# Shaping a minibinder against an RlpA-like barrel protein

The surface this binder covers is built mostly from loops, with a short stretch of strand and the edge of a helix. It offers a leucine, small alanines and glycines that leave the backbone accessible, and several charged side chains. It belongs to the RlpA-like protein double-psi beta-barrel domain-containing protein from Purpureocillium.

Target sequence: MVSFNSITTVAIMALTTLAAPAVENSPSVATRSESGSLTWFNPGLGACGEHNGDGDAIVAISASIFDGQRPCGRNIRVSYKDKSVTVRVVDRCAGCGQNDLDLSPSAFESLTGDKGLGRVQGTWDWA

The starting design is a helical minibinder of 66 residues: MNEKEKEFLEEVYEEAKKLFKEKIKEMKEEEAEEFYEKMERLKDLDDEEYREELIKIYVDLRDLGR

Predicted complex (target, then binder):
Amino acid sequence: MVSFNSITTVAIMALTTLAAPAVENSPSVATRSESGSLTWFNPGLGACGEHNGDGDAIVAISASIFDGQRPCGRNIRVSYKDKSVTVRVVDRCAGCGQNDLDLSPSAFESLTGDKGLGRVQGTWDWA
Amino acid sequence: MNEKEKEFLEEVYEEAKKLFKEKIKEMKEEEAEEFYEKMERLKDLDDEEYREELIKIYVDLRDLGR
């Protein structure tokens, strides 16, 4: 087998062999948070085929995301002010806007301190 | 399929039947026939297909009109 480019010129030069560092713009695609309403519901049998209750750390994600990705079992990190909670996708929320989340009562209360708020604005990203 | 899973699916089936009866008034005739046929065909499915199809029927009925 032949090796071409057996370059002995490597010995020389010189000159500006300082390569500029490869600037890696850390893509923040995976870290960009989505914004939307946070609400709560009483879980039961969900679209992922699992029965859940009020005390489980779970979420129903919008129908538009669910129908396109079917993200059953994926975790998301939900943030409200200085608090966050990780929840598992178990259901489809037909009445949600695209980036709205419908949380279990326990997850909503962990974030907000008060289920009586009903609907708040928060952020989330895939965990 | 184990006994606990069978009990779960029986509950889903009963809830799907309840939802179908409640929502049939809201359905177009073609939509109602489609659900009826899906419900009828469940008995012909193997365990894995039964579970998948039954849960899909339940979710579609639950979300109808929402």

All structures and outcomes here are computed rather than measured, and real binding may differ.

At the outset, the binder's Phe8 and Val12 in helix 1 and Tyr58 in helix 3 gather around target Leu45, while its Val59 rests on target Ala47. Binder Arg51 and Arg62 hydrogen-bond to the target backbone at Gly49 and Leu45, respectively. Salt bridges join binder Arg62 to target Asp91 and binder Asp63 to target Arg92.

Each candidate makes one swap in the template, meaning the best binder so far.

## 1. Arg66 to Phe

In this binder, Arg66 to Phe boosts predicted binding. The arginine, at the end of the binder's terminal loop, has no lasting partner on the target. The phenylalanine lies against target Ala94, and the pose shifts. A ring probably suits that small nonpolar patch better than a flexible, charged chain does. This candidate becomes the template.

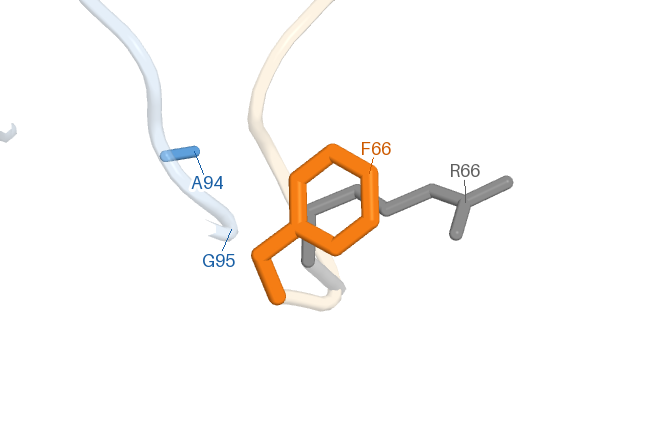
Arg66 to Phe near target Ala94 and Gly95, with the old binder laid onto the new pose, the old side chain gray, the new one orange and target residues blue. The close-ups each come from a single predicted structure, whose polar contacts are dashed; the text follows the consensus of the predictions, so the two can differ.

## 2. Ile55 to His

The Ile55 to His candidate has far lower predicted affinity than the template. The isoleucine, in helix 3, sits against target Gly49, but with histidine the binder cannot be placed reliably. Glycine exposes the backbone to close approach, and a polar ring may fit there poorly. Ile55 stays.

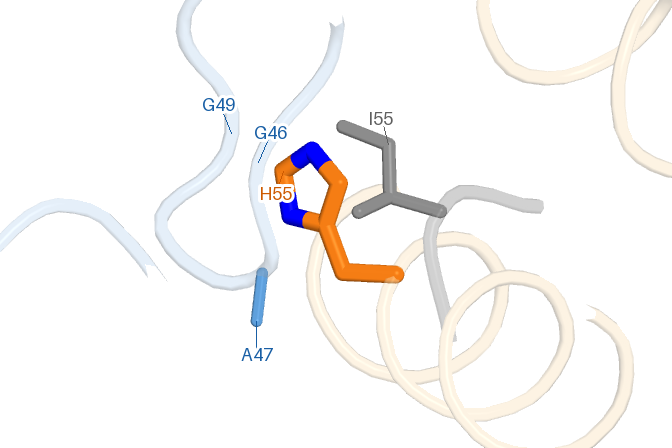
Ile55 to His beside target Gly46, Ala47 and Gly49.

## 3. Phe66 to Asn

Phe66 to Asn, compared with the template, is predicted to reduce affinity. Where the ring leans on target Ala94, the smaller, polar asparagine only grazes it. Together with the original arginine, this suggests that nonpolar contact is what helps here, and the template keeps Phe66.

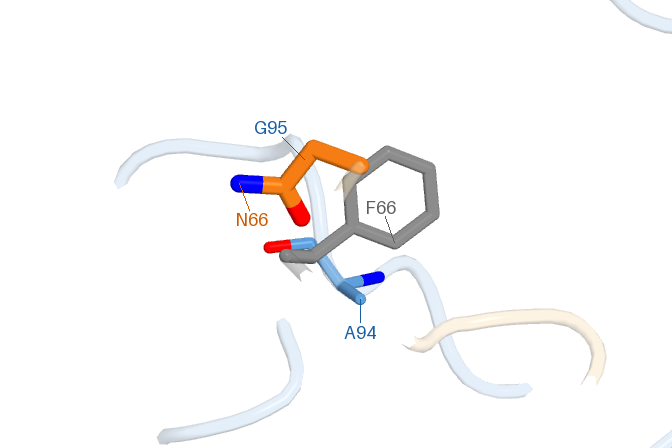
Phe66 to Asn with target Ala94 and Gly95.

## 4. Val12 to Arg

Introduced into this binder, Val12 to Arg is a setback for modelled binding. Both side chains reach target Leu45 from helix 1, so the contacts alone do not explain the drop. A long, charged residue may be a poorer neighbour for leucine than compact valine, which is retained.

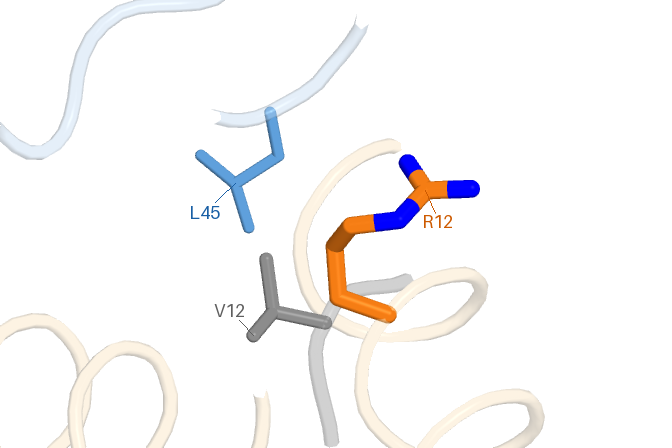
Val12 to Arg next to target Leu45.

## 5. Asp63 to Asn

Asp63 to Asn sharply reduces computed binding. The aspartate, late in helix 3, forms a salt bridge with target Arg92 and touches target Ala94. With asparagine, no dependable docking emerges. Since the two side chains are nearly the same size, the lost charge is the likely cause. The swap is dropped.

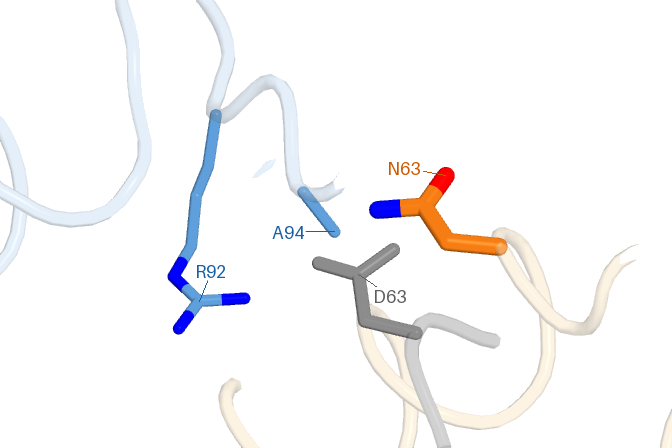
Asp63 to Asn with target Arg92 and Ala94.

## 6. Tyr58 to Arg

With Tyr58 to Arg, expected affinity is far lower than the template's. The tyrosine lays its ring against target Leu45, whereas the arginine candidate has no well-defined position on the target. The leucine appears to need a broad nonpolar face, which arginine supplies poorly. Tyr58 remains.

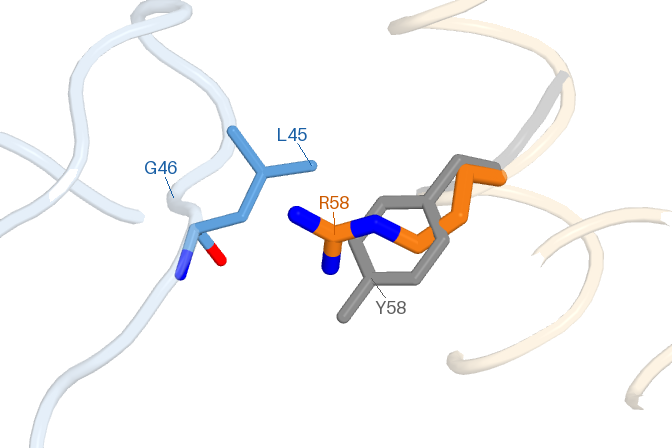
Tyr58 to Arg near target Leu45 and Gly46, with the variant laid onto the earlier design's pose.

## 7. Asp47 to Leu

Asp47 to Leu is predicted to enhance affinity over the template. Neither residue at this helix 3 position keeps a steady hold on the target, so contacts do not account for the gain. Leucine generally favors a helix more than aspartate does, which might help indirectly. The new template carries Leu47 along with Phe66.

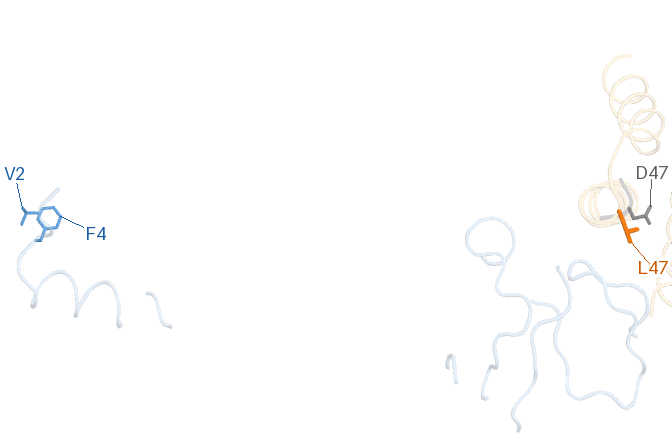
Asp47 to Leu with target Val2 and Phe4.

## 8. Val59 to Thr

Introduced into the template, Val59 to Thr is a large improvement for predicted binding. The valine in helix 3 rests on target Ala47. Threonine has much the same shape, but trades a methyl for a hydroxyl, and it lies against target Arg92 and hydrogen-bonds to it.

The pose shifts as well. Binder Glu11 gains a hydrogen bond to target His51, binder Glu52 a salt bridge with target Arg70, and binder Lys56 a contact with target Asp67. Meanwhile the binder's Arg51 and Ile55 leave target Gly49, and its Asp63 gives up the bridge to target Arg92. The benefit probably comes from this whole rearrangement, and the candidate becomes the template.

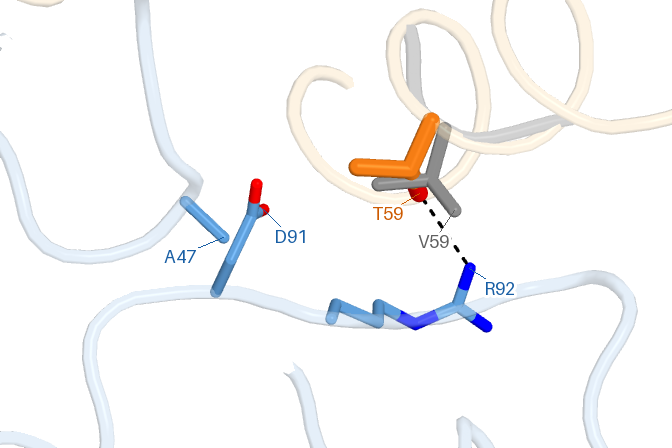
Val59 to Thr among target Ala47, Asp91 and Arg92, with the old binder laid onto the new pose.

## 9. Asp60 to Asn

In this binder, Asp60 to Asn greatly reduces modelled binding. In the template, Asp60 of helix 3 now supplies the salt bridge to target Arg92, and the neutral asparagine finds no steady partner. The binder moves, its Thr59 settling on target Ala47 and its Glu11 leaving target Leu45 and His51. The charge seems to help hold the pose, so Asp60 stays.

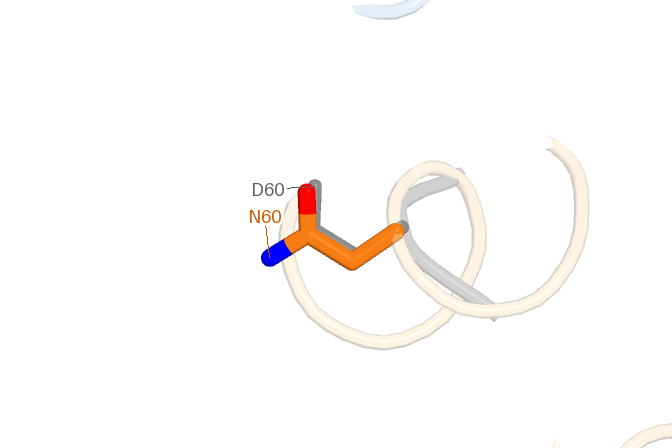
Asp60 to Asn, with the old binder laid onto the new pose and no target residue close enough to be drawn.

## 10. Arg51 to Glu

The Arg51 to Glu candidate is similar to the template in predicted affinity. The arginine in helix 3 no longer engages the target, while the glutamate bridges to target Arg70. However, binder Glu52 loses its own bridge to that arginine, and binder Leu64 comes off target Ala94. One acid may simply be replacing another. The template is unchanged.

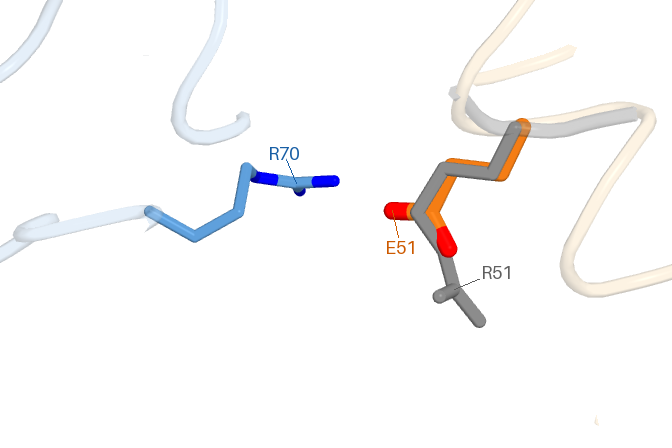
Arg51 to Glu beside target Arg70.

## 11. Arg62 to Gln

Arg62 to Gln, compared with the template, is predicted to reduce affinity severely. From helix 3, the arginine hydrogen-bonds to the target backbone at Leu45 and Arg92 and pairs with target Asp91, tying loop and strand to the binder. Glutamine leaves the docking uncertain, presumably because it lacks both the reach and the charge. Arg62 is kept.

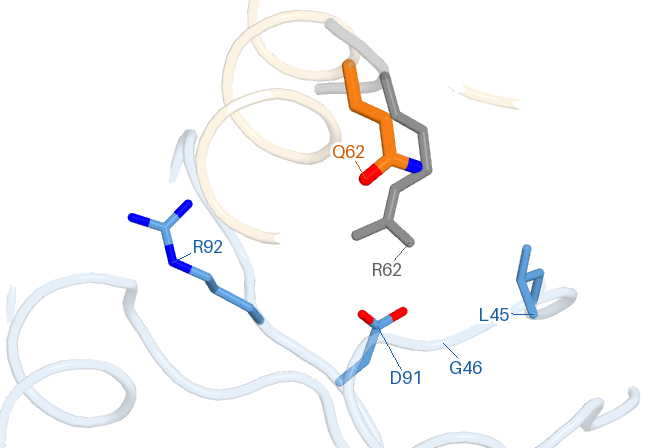
Arg62 to Gln near target Leu45, Gly46, Asp91 and Arg92, with the variant laid onto the earlier design's pose.

## 12. Ile55 to Met

Ile55 to Met is a major setback for computed binding. The isoleucine now sits on target Ala47, and methionine does too, but the pose shifts and binder Leu64 loses target Ala94. These contact changes hardly explain so large a drop. As with histidine, the missing feature may be isoleucine's compact, branched shape. The swap is not carried forward.

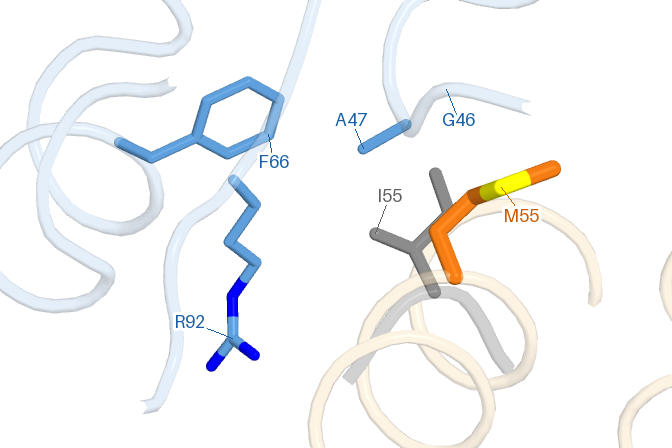
Ile55 to Met with the target's Gly46, Ala47, Phe66 and Arg92.

## 13. Glu11 to Phe

In this binder, Glu11 to Phe strongly reduces predicted binding. The glutamate in helix 1 runs along target Leu45 and hydrogen-bonds to target His51. Phenylalanine keeps only the leucine contact, and binder Tyr58 loses both its packing and its backbone hydrogen bond at that leucine. The added ring may compete with the tyrosine for space. Glu11 stays.

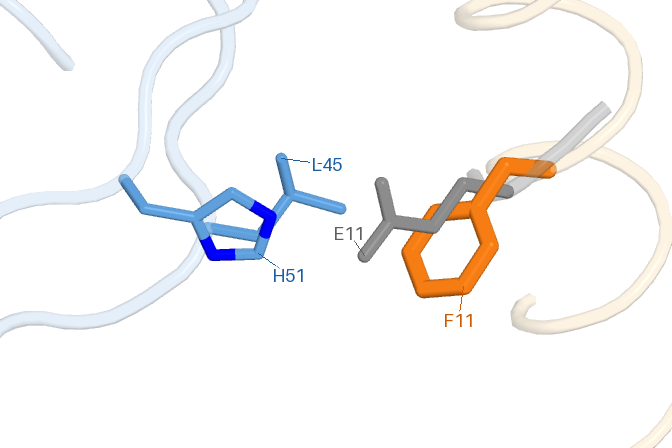
Glu11 to Phe beside target Leu45 and His51.

## 14. Ile55 to Asp

For Ile55 to Asp, modelled affinity is far below the template's. Isoleucine covers target Ala47, while the aspartate candidate finds no convincing placement. Burying a carboxylate against a methyl group would strip away its water without offering it a partner, which plausibly adds to the cost of losing the branched hydrocarbon. Ile55 is retained.

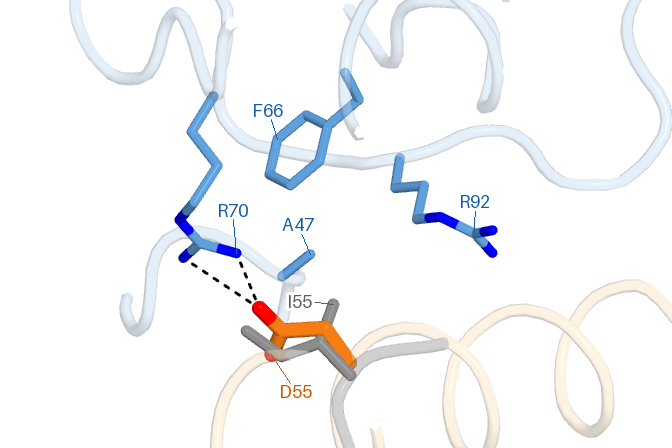
Ile55 to Asp with the target's Ala47, Phe66, Arg70 and Arg92.

## 15. Tyr58 to Gly

Relative to the template, Tyr58 to Gly is expected to cut affinity steeply. The tyrosine both presses on target Leu45 and hydrogen-bonds to its backbone, and with glycine the complex is poorly defined. Like arginine, glycine removes the aromatic face, and it may also loosen helix 3. The template keeps its tyrosine.

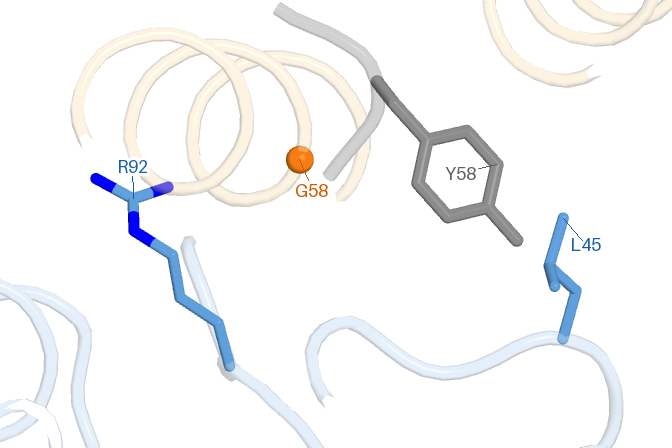
Tyr58 to Gly near target Leu45 and Arg92, with the variant laid onto the earlier design's pose.

## 16. Thr59 to Ile

Introduced into this binder, Thr59 to Ile is a large setback for predicted binding. The hydrogen bond to target Arg92 gives way to contact with target Gly46 and Ala47. Earlier contacts return, with binder Arg51 and Ile55 on target Gly49 and binder Asp63 bridging to target Arg92, while binder Glu11 loses its partners. Isoleucine thus behaves much like valine, suggesting that the hydroxyl selects the template's pose. Thr59 remains.

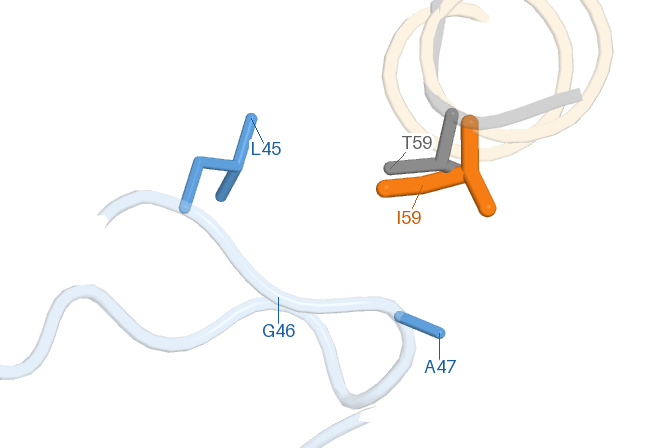
Thr59 to Ile near target Leu45, Gly46 and Ala47, with the old binder laid onto the new pose.

## 17. Glu48 to Asp

Glu48 to Asp does not appreciably alter computed binding. The glutamate in helix 3 forms a salt bridge with target Arg70, whereas the shorter aspartate makes no lasting contact. That bridge seems dispensable, perhaps because binder Glu52 also pairs with the arginine. The template stays as it is.

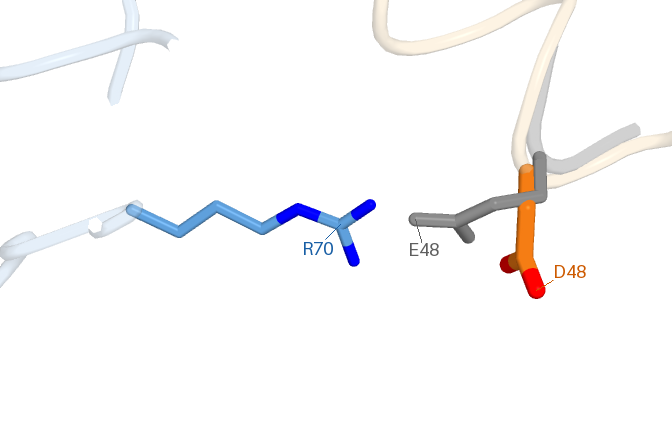
Glu48 to Asp beside target Arg70.

## 18. Lys56 to Tyr

The Lys56 to Tyr candidate has lower predicted affinity than the template. Both side chains reach from helix 3 to target Asp67 and Arg92. Tyrosine adds a hydrogen bond to target Arg70, while binder Leu64 loses target Ala94. The extra bulk, or the loss of positive charge near the target's aspartate, may outweigh the new bond. Lys56 is kept.

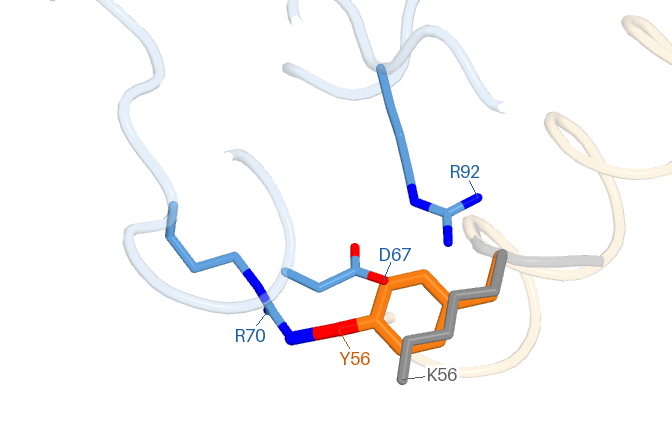
Lys56 to Tyr among target Asp67, Arg70 and Arg92.

## 19. Val12 to Pro

Val12 to Pro, compared with the template, is predicted to reduce affinity greatly. By now the valine only brushes target Leu45, as does the proline. Yet the pose shifts, and the binder's Phe8 and Glu11 leave that leucine as its Glu15 moves onto it. Proline lacks the backbone NH that a helix relies on, so it probably distorts helix 1. The swap is dropped.

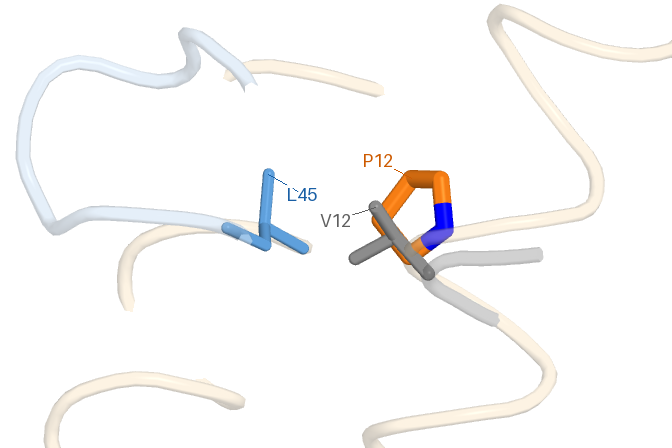
Val12 to Pro near target Leu45, with the old binder laid onto the new pose.

## The best design

The best design overall is candidate 8, which combines Arg66 to Phe, Asp47 to Leu and Val59 to Thr. Its predicted binding is far better than the starting design's, and its interface is modelled with confidence.

Final sequence: MNEKEKEFLEEVYEEAKKLFKEKIKEMKEEEAEEFYEKMERLKDLDLEEYREELIKIYTDLRDLGF

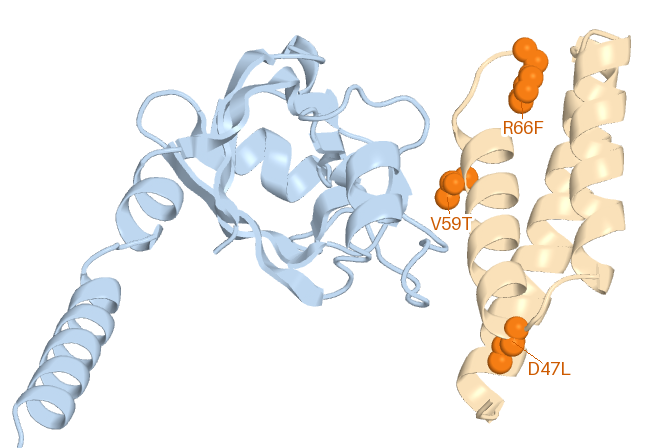
The whole final complex, with the target pale blue, the binder pale orange and the side chains that differ from the start as orange spheres.

## What this target wants from a binder

Around the target's Leu45 and Ala47, the predictions favor closely fitted side chains: a branched, nonpolar Ile55 on the alanine, an aromatic Tyr58 that also bonds to the leucine's backbone, and a Glu11 that reaches on to target His51. Binder Phe8 joins this group, though it is never varied.

At the target's Asp91 and Arg92, they favor specific polar chemistry from helix 3: a small hydroxyl-bearing residue at 59, an acid at 60 and a long, positive arginine at 62. Binder Asp63 and Phe66 are also preferred, but both are tested only in the earlier pose. In the final complex, Asp63 hydrogen-bonds to the backbone of target Ala94, and the binder's Phe66 is no longer among the steady contacts. Lysine is preferred to tyrosine at binder position 56, while positions 48 and 51, near target Arg70, tolerate the acidic swaps tried.

The predictions argue against neutralizing the binder's Asp60, Arg62 or Asp63, replacing Ile55 or Tyr58, making position 59 purely nonpolar, putting phenylalanine at 11, or placing arginine or proline at 12.